The starting design is an 89-residue minibinder, mostly helical, modelled against a prealbumin-like fold domain-containing protein from a Bacteroidota bacterium. The structures here are computed models, and every verdict on binding is a prediction drawn from them, not a measurement.

Target sequence: MKITFQLLAFFLLVAGPACSQKKMHKIKVSCIQPYCGGARPSPEMVADGEKIRAYVEKTVILVSEKGKVDSAKTDKDGNINKKLAIGTYKLFEPWRYYKKTQSGDAIKDFDKECLKTEWKKHFMEVTITKSTLTQKSDSPIILNCSWDAPCLLESIKVQRRPE

Starting design: MKELFEKIEKLLKELKKEYKEDEKIFEQLIKIVQDDDDDDDDEDKIQNIMHLLDYLLDKHPKKKEYRKKLKKVLKILEEKLEKLEEEEQ

Predicted complex (target, then binder):
């Protein structure tokens, strides 16, 4: 019993004062914009659609590991400048977090099981320890053409594709 | 400040009722307004709300009446944010 009470008190003391300080952090967000014109892009147009660009003046959703939801807006250089406490954050495009479509079209035009998978995808994870920020970014945000939006049904893609 | 957030909450609840397609976003906005967490100061809350309202504007470029109501809430928040920044100088 003595050892059990001492361990319990020690756990309570260690876990009690977990104060988090928010400090300013800078997070670069990037995107690509595939070619969205007709069926015959030049090699230059294809290459332009593959360039990594700043994700400019767009809203991003931040979800902490405790489930707290924040938002930020990227600046003209694609940076989020935001006070963040120590912890891990998953960054989402708003359409994924709010369970919408990328193009803004009605859910009925999309494969719903595909959407359920896509909605869970964050584009970046950041970890903050003592004022140090580390990030895992698998790829830039892909700004799909509206006629090729993620999970769009094939029959709808054929109807909307520009000629 | 309490009076500002109460006014904003009322406006957000009216928007939530009227614009069901964005109900989840308005629920999040209302949660931000109601949050008494000491970790976020008033400027952080205002900026958080403004970023989501900006997203709604970007999402709805052609809905004139909806945009007008969103911009009204944004303007109230922008004016308050400016006053808070002036007081810190």
């Amino acid at each position: 019993m003595k050892i059990t009470f001492q361990l319990l008190a020690f756990f309570l003391l260690v876990a009690g004062p977990a104060c988090s300080q928010k400090k300013m952090h800078k997070i670069k967000v990037s995107c690509i914009q595939p070619y969205c014109g007709g069926a015959r892009p030049s090699p230059e147009m294809v290459a332009d659609g593959e360039k990594i660009r700043a994700y400019v003046e767009k809203t991003v959703i931040l979800v902490s590991e405790k489930g707290k939801v924040d938002s930020a807006k990227t600046d003209k250089d694609g940076n989020i400048n935001k006070k963040l406490a120590i912890g891990t954050y998953k960054l989402f495009e708003p359409w994924r977090y709010y369970k919408k479509t990328q193009s803004g079209d009605a859910i009925k035009d999309f494969d719903k099981e595909c959407l359920k998978t896509e909605w869970k995808k964050h584009f970046m994870e950041v970890t903050i320890t003592k004022s140090t920020l580390t990030q895992k970014s698998d790829s830039p945000i892909i700004l799909n053409c509206s006629w090729d939006a993620p999970c769009l049904l094939e029959s709808i893609k054929v109807q909307r594709r520009p000629e | 400040m309490k009076e500002l957030f109460e006014k904003i909450e009322k406006l957000l609840k009216e928007l939530k009722k009227e614009y069901k397609e964005d109900e989840k976003i308005f629920e999040q906005l209302i949660k931000i307004v109601q949050d008494d967490d000491d970790d976020d100061d008033d400027e952080d809350k205002i900026q958080n709300i403004m970023h989501l309202l900006d997203y709604l504007l970007d999402k709805h470029p052609k809905k004139k009446e909806y945009r007008k109501k969103l911009k009204k809430v944004l303007k109230i928040l922008e004016e308050k944010l400016e006053k808070l920044e002036e007081e810190e100088q």

The binder sits with two helices and an acidic loop against the target. On helix 2, Ile25 rests on the target's Tyr98 and Gln28 on Val69. In the loop, Asp37 and Asp40 form salt bridges with the target's Lys68, and Asp40 also reaches Lys22. On helix 3, Asn48 hydrogen-bonds to Asp70 and Ser71, His51 and Leu52 line the strand around Ser71, Asp54 pairs with Lys73, and Tyr55 lies against Thr59 and Pro94. Each round below is compared with the parent sequence, meaning the best design so far.

The first round makes two substitutions on helix 2, isoleucine 25 to valine and glutamine 28 to histidine. Predicted affinity is much higher. Val25 still rests on the target's Tyr98, as Ile25 did. His28 keeps Gln28's contact with Val69 and adds hydrogen bonds to that residue's backbone and to Tyr98. A likely reason is the extra polar contact from histidine, though the two changes are not separated. Both carry forward.

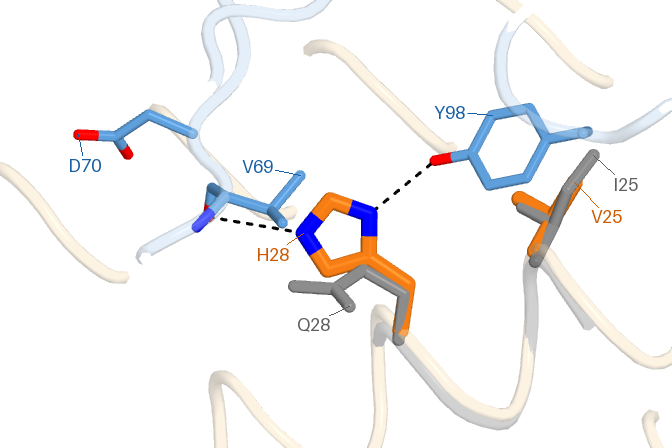
Isoleucine 25 to valine and glutamine 28 to histidine, with the target's Val69, Asp70 and Tyr98; old side chains are gray, new ones orange, target residues blue. Here and below, any dashes link polar atoms that lie close in one sampled model; only those that persist from model to model count as bonds in the text.

The next round pairs aspartate 41 to glutamate in the loop with aspartate 58 to glutamate on helix 3. Together they are predicted to weaken binding. Residue 41 only grazes the target's Lys83 before and after. Asp58 has no lasting target contact, while Glu58 gains a salt bridge with the target's Lys58. That added pairing does not explain the loss, and neither change can be blamed alone. The parent sequence stays.

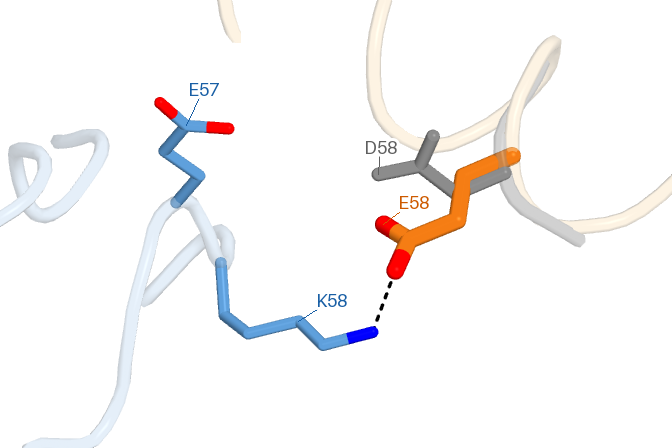
Aspartate 58 to glutamate, beside the target's Glu57 and Lys58.

Tyrosine 55 to phenylalanine, on helix 3, is predicted to be strongly deleterious. Phe55 still lies against the target's Thr59, Pro94 and Tyr98, just as Tyr55 does, so the listed contacts don't account for the drop. The only thing removed is the hydroxyl, which suggests that this polar group matters here. The parent sequence keeps its tyrosine.

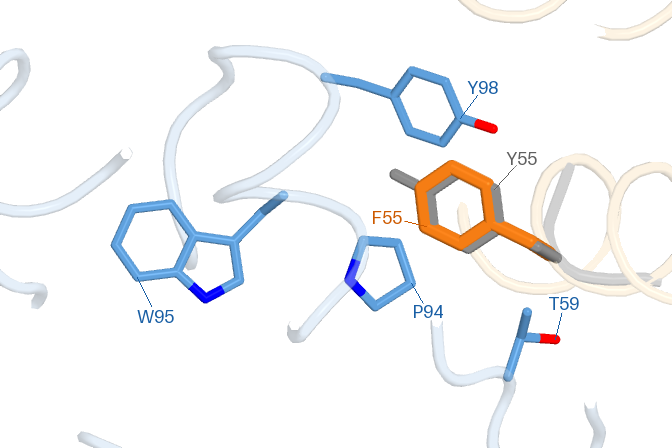
Tyrosine 55 to phenylalanine, against the target's Thr59, Pro94, Trp95 and Tyr98.

Aspartate 39 to serine, in the acidic loop, is predicted to be about neutral. Asp39 hydrogen-bonds to the target's Ser20; Ser39 hydrogen-bonds to Lys68 instead. One polar contact replaces another, which may be why little changes. The substitution is not carried forward.

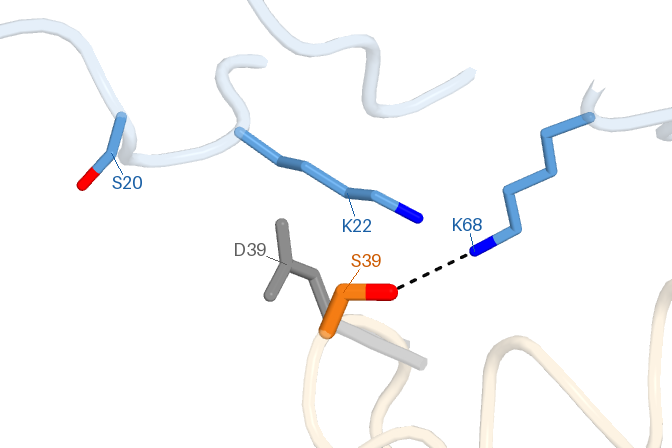
Aspartate 39 to serine, near the target's Ser20, Lys22 and Lys68.

Another double substitution follows: aspartate 40 to glutamine in the loop and aspartate 58 to proline on helix 3. It brings a predicted loss. Asp40 has salt bridges with the target's Lys22 and Lys68, at the cost of sitting near the like-charged Asp70. Gln40, being uncharged, gives up both and only grazes Lys22 and Asp70. Losing that charge pairing plausibly hurts, but residue 58, which touches nothing lasting on the target in either form, changes too, and proline can disturb a helix. The parent sequence is unchanged.

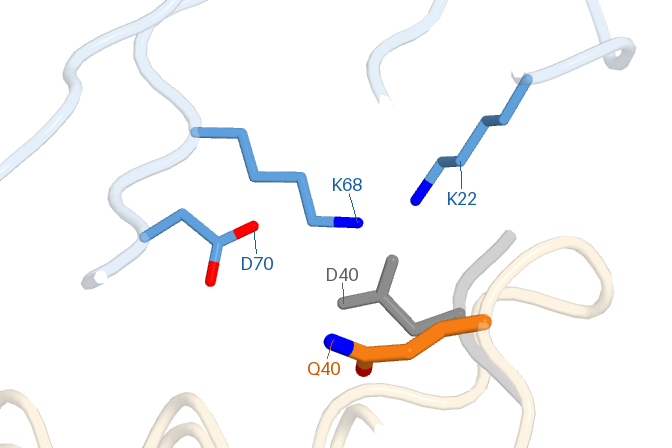
Aspartate 40 to glutamine, beside the target's Lys22, Lys68 and Asp70.

With aspartate 38 to asparagine, also in the loop, predicted affinity is essentially the same. Neither side chain has a steady contact with the target, which fits the flat result. The model does lose the hydrogen bond from His28 to the backbone of the target's Val69, with no clear predicted penalty. Asp38 stays.

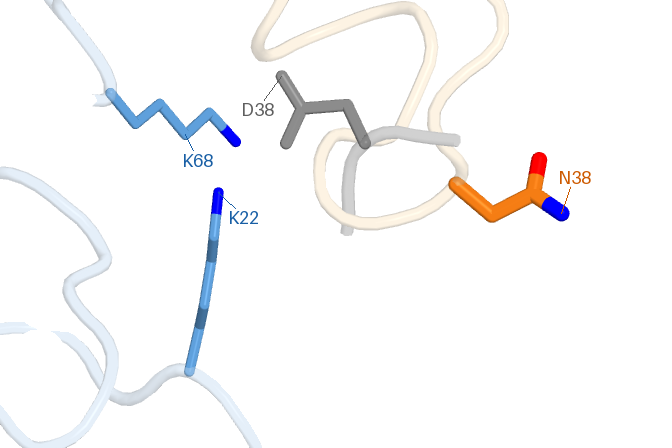
Aspartate 38 to asparagine, with the target's Lys22 and Lys68 nearby.

This round combines aspartate 40 to glutamate with histidine 51 to lysine, on helix 3. Binding is predicted to be far weaker. Glu40 keeps the negative charge but loses the salt bridges to the target's Lys22 and Lys68. His51 lies along Ser71, Ala72 and Lys73, and its backbone hydrogen-bonds to Thr59; Lys51 only brushes Thr59 and Lys73. The binder's Asp54 also drops its salt bridge with Lys73. A positive charge placed near Lys73 is a plausible part of the problem, but the pair can't be untangled. Neither is kept.

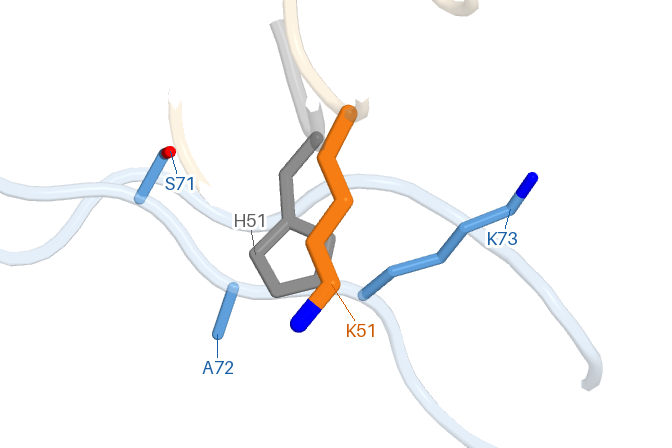
Histidine 51 to lysine, beside the target's Ser71, Ala72 and Lys73.

Helix 2 changes again, with lysine 24 to glutamine and histidine 28 to lysine. The pair is predicted to be severely deleterious. In the parent sequence, Lys24 rests on the target's Tyr98 despite having the like-charged Lys99 close by, and His28 contacts Val69 and Tyr98. For the new version the model doesn't settle on a trustworthy placement, so its contacts can't be read. Lysine lacks histidine's aromatic ring, which may matter beside Tyr98, but the double change leaves that open. Lys24 and His28 remain.

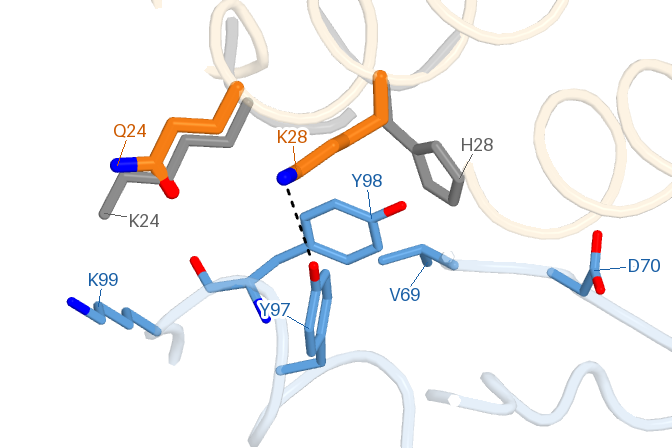
Histidine 28 to lysine and lysine 24 to glutamine, near the target's Val69, Asp70, Tyr97, Tyr98 and Lys99.

Leucine 52 to phenylalanine, on helix 3, brings a large predicted loss, even though the new side chain touches more. Leu52 rests on the target's Ser71; Phe52 reaches Ile61, Ser71 and Tyr98. Meanwhile Lys24 and Tyr55 lose their contacts with Tyr98, and His28 loses its hydrogen bond to the backbone of Val69. The larger ring probably crowds its neighbours out of place. Leu52 stays in the parent sequence.

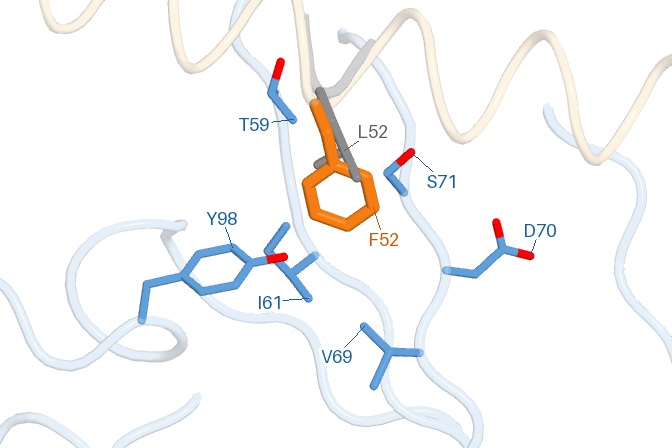
Leucine 52 to phenylalanine, among the target's Thr59, Ile61, Val69, Asp70, Ser71 and Tyr98.

Aspartate 41 to phenylalanine puts an aromatic ring in the acidic loop, and predicted affinity is much lower. Asp41 only grazes the target's Lys83, and Phe41 finds no steady contact at all. His28 also loses its hydrogen bond to the backbone of Val69. A greasy side chain with nothing to rest on is a poor trade for a charged one near a lysine, which may explain part of the drop. Asp41 is retained.

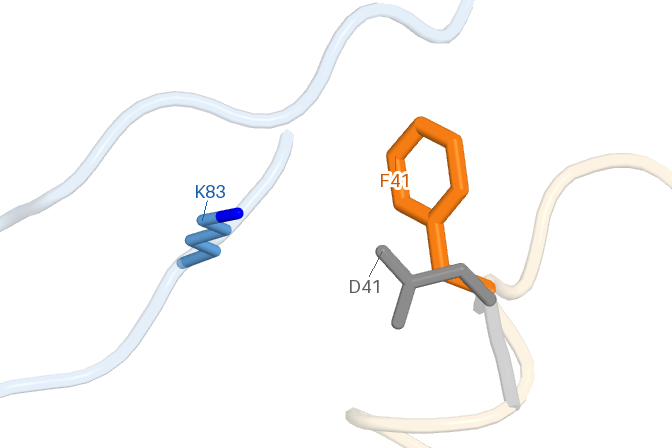
Aspartate 41 to phenylalanine, near the target's Lys83.

Position 55 comes up again with tyrosine 55 to leucine, which is predicted to weaken binding greatly. Leu55 still lies against the target's Thr59 and Pro94 but no longer reaches Tyr98. Like phenylalanine, leucine lacks the hydroxyl, and here the aromatic ring is gone as well. The parent sequence does not change.

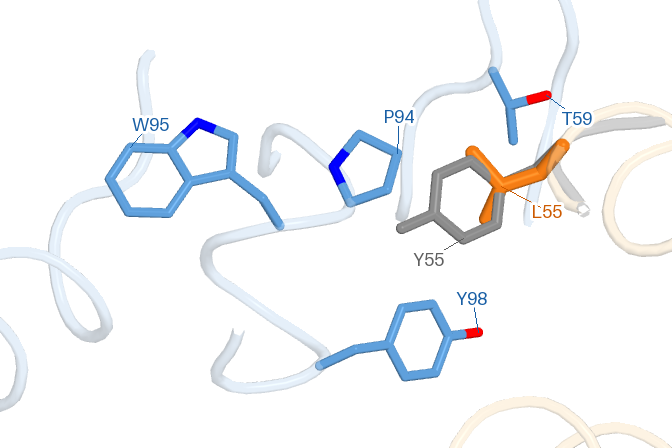
Tyrosine 55 to leucine, with the target's Thr59, Pro94, Trp95 and Tyr98.

Aspartate 44 to glutamate, at the start of helix 3, is predicted to be beneficial. Asp44 just grazes the target's Lys83, whereas Glu44 forms a salt bridge with Lys22. The acid is the same but the side chain is longer, which probably lets it reach that lysine. Glu44 joins the parent sequence.

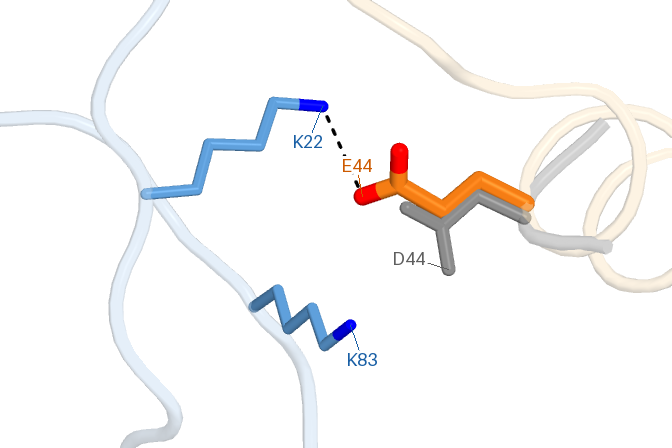
Aspartate 44 to glutamate, beside the target's Lys22 and Lys83.

Proline 61 to arginine lies in the loop after helix 3, and the predicted effect is neutral. Neither residue has a steady contact with the target, so there is little at the interface to alter. Pro61 stays.

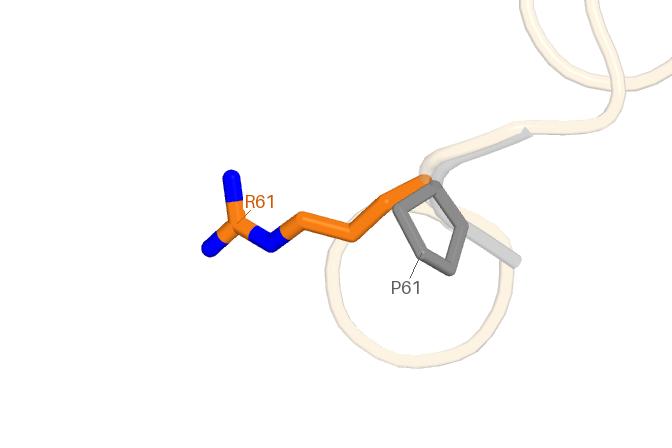
Proline 61 to arginine, with no target residue close enough to be drawn.

Aspartate 58 to lysine reverses a charge on helix 3, yet predicted affinity hardly moves. Asp58 only brushes the target's Glu57. Lys58 hydrogen-bonds to the backbone of Glu57 but comes close to the like-charged Lys73. The new bond and the new repulsion may roughly cancel. Asp58 is kept.

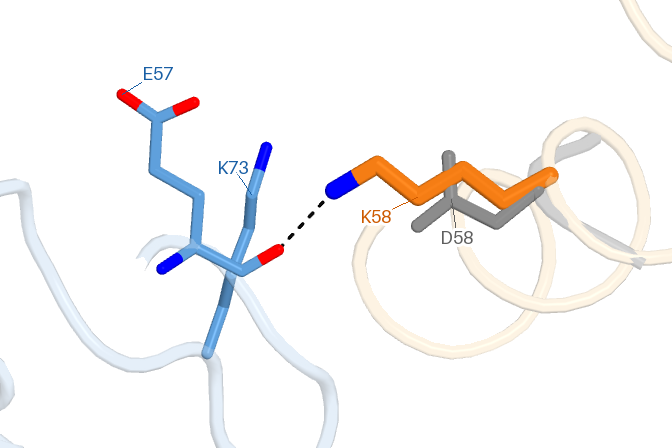
Aspartate 58 to lysine, near the target's Glu57 and Lys73.

Tyrosine 55 to valine is predicted to be strongly deleterious. Val55 still touches the target's Thr59 and Pro94 but loses Tyr98. Elsewhere, Asn48 gains hydrogen bonds to Ser71 while losing one to Lys82, and His28 gives up its bond to the backbone of Val69. Valine is smaller than tyrosine and, like the other replacements tried here, has no hydroxyl. Tyr55 remains.

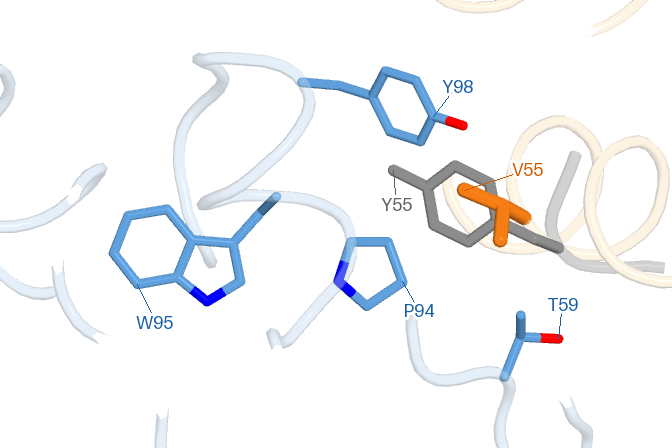
Tyrosine 55 to valine, against the target's Thr59, Pro94, Trp95 and Tyr98.

Aspartate 54 to glycine, one residue earlier on helix 3, causes a large predicted loss. Asp54 holds a salt bridge with the target's Lys73, and Gly54, with no side chain, touches nothing steadily. The backbone hydrogen bond from His51 to Thr59 goes too. Losing the charge opposite Lys73 is the likely main cost. Asp54 stays.

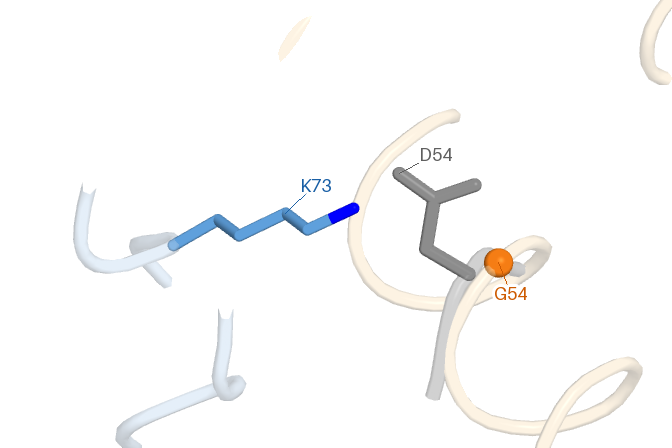
Aspartate 54 to glycine, beside the target's Lys73.

Two aromatic residues replace acids in this round: aspartate 39 to phenylalanine in the loop and aspartate 58 to tyrosine on helix 3. Binding is predicted to be far weaker. In the current parent sequence, Asp39 has salt bridges with the target's Lys22 and Lys68, while Asp58 only brushes Glu57. The new version has no reliable modelled placement, so its contacts say nothing. Phenylalanine can't replace Asp39's charge, a plausible cost, but the two changes aren't separated. Neither carries forward.

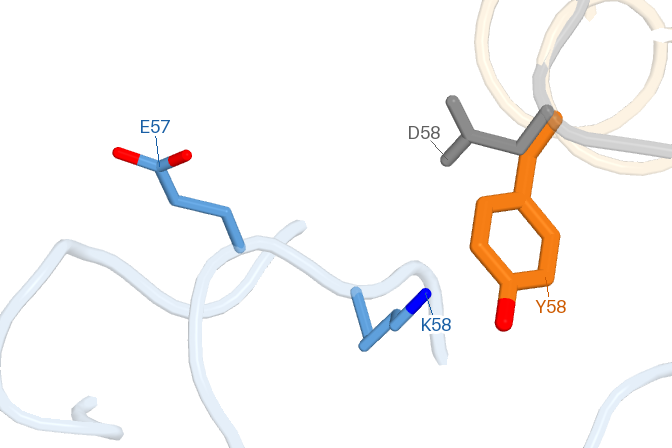
Aspartate 58 to tyrosine, laid onto the earlier design's pose, near the target's Glu57 and Lys58.

Lysine 59 to tyrosine, near the end of helix 3, gives a predicted gain. Lys59 barely meets the target's Lys100, a like charge. Tyr59 lies against Lys100 and Gly104 and hydrogen-bonds to Thr101, through both its side chain and its backbone. Nearby, the binder's Asp22 gains a salt bridge with Lys100, and Tyr55 shifts from Tyr98 to Lys100. Swapping a repelling charge for an aromatic side chain that can also hydrogen-bond probably explains the benefit. Tyr59 enters the parent sequence.

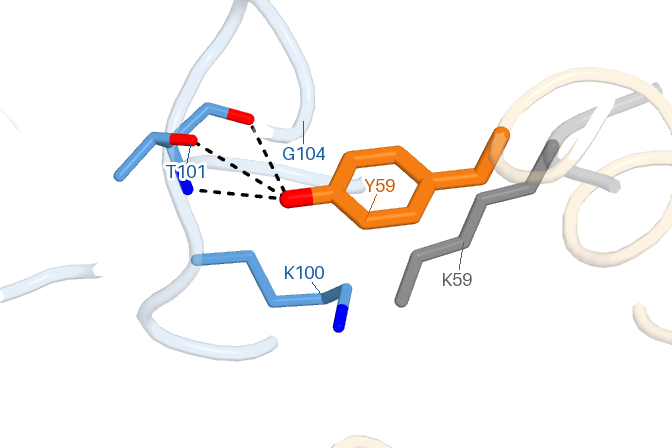
Lysine 59 to tyrosine, with the target's Lys100, Thr101 and Gly104.

That makes the overall best design the one carrying Val25, His28, Glu44 and Tyr59, with predicted affinity much higher than the starting design's.

Final design: MKELFEKIEKLLKELKKEYKEDEKVFEHLIKIVQDDDDDDDDEEKIQNIMHLLDYLLDYHPKKKEYRKKLKKVLKILEEKLEKLEEEEQ

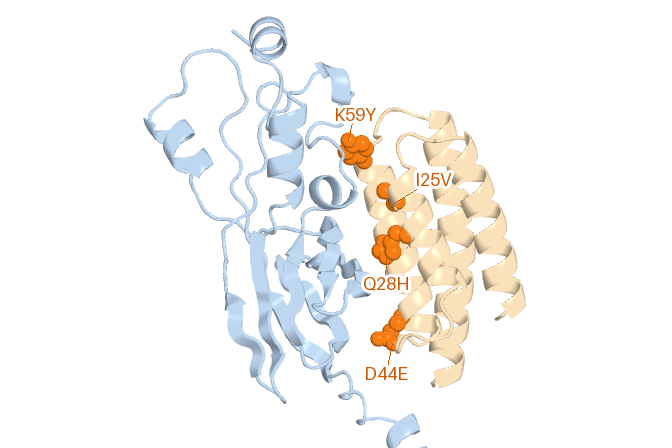
The whole final complex, target in pale blue and binder in pale orange, with the side chains that differ from the start as orange spheres.

What the predictions favor is a binder that answers this target's lysines with acids and its Tyr98 patch with well-fitted side chains. Asp39, Asp40 and Glu44 surround Lys22, and the first two also reach Lys68. Glutamate in place of aspartate helps at 44, but at 40 it loses the salt bridges, in a round where His51 changed too, so reach has to suit the position. Serine at 39 is tolerated. Asp54, facing Lys73, is worth keeping, at least over glycine.

On the helices, position 55 wants tyrosine: phenylalanine, leucine and valine all bring large predicted losses. Leucine suits 52 better than phenylalanine does. Histidine at 28 looks useful for Val69 and Tyr98, and histidine at 51 fits along Ser71 to Lys73, though both were tested only alongside other changes. Tyrosine at 59 serves the Lys100 to Gly104 loop well.

Avoid greasy residues in the acidic loop, clearly so at 41 and less certainly at 39, and be wary of added positive charge near Lys73, although lysine at 58 is tolerated. Positions 38 and 61 have little contact and accept the changes tried. More contacts alone don't promise a better prediction, as phenylalanine at 52 shows.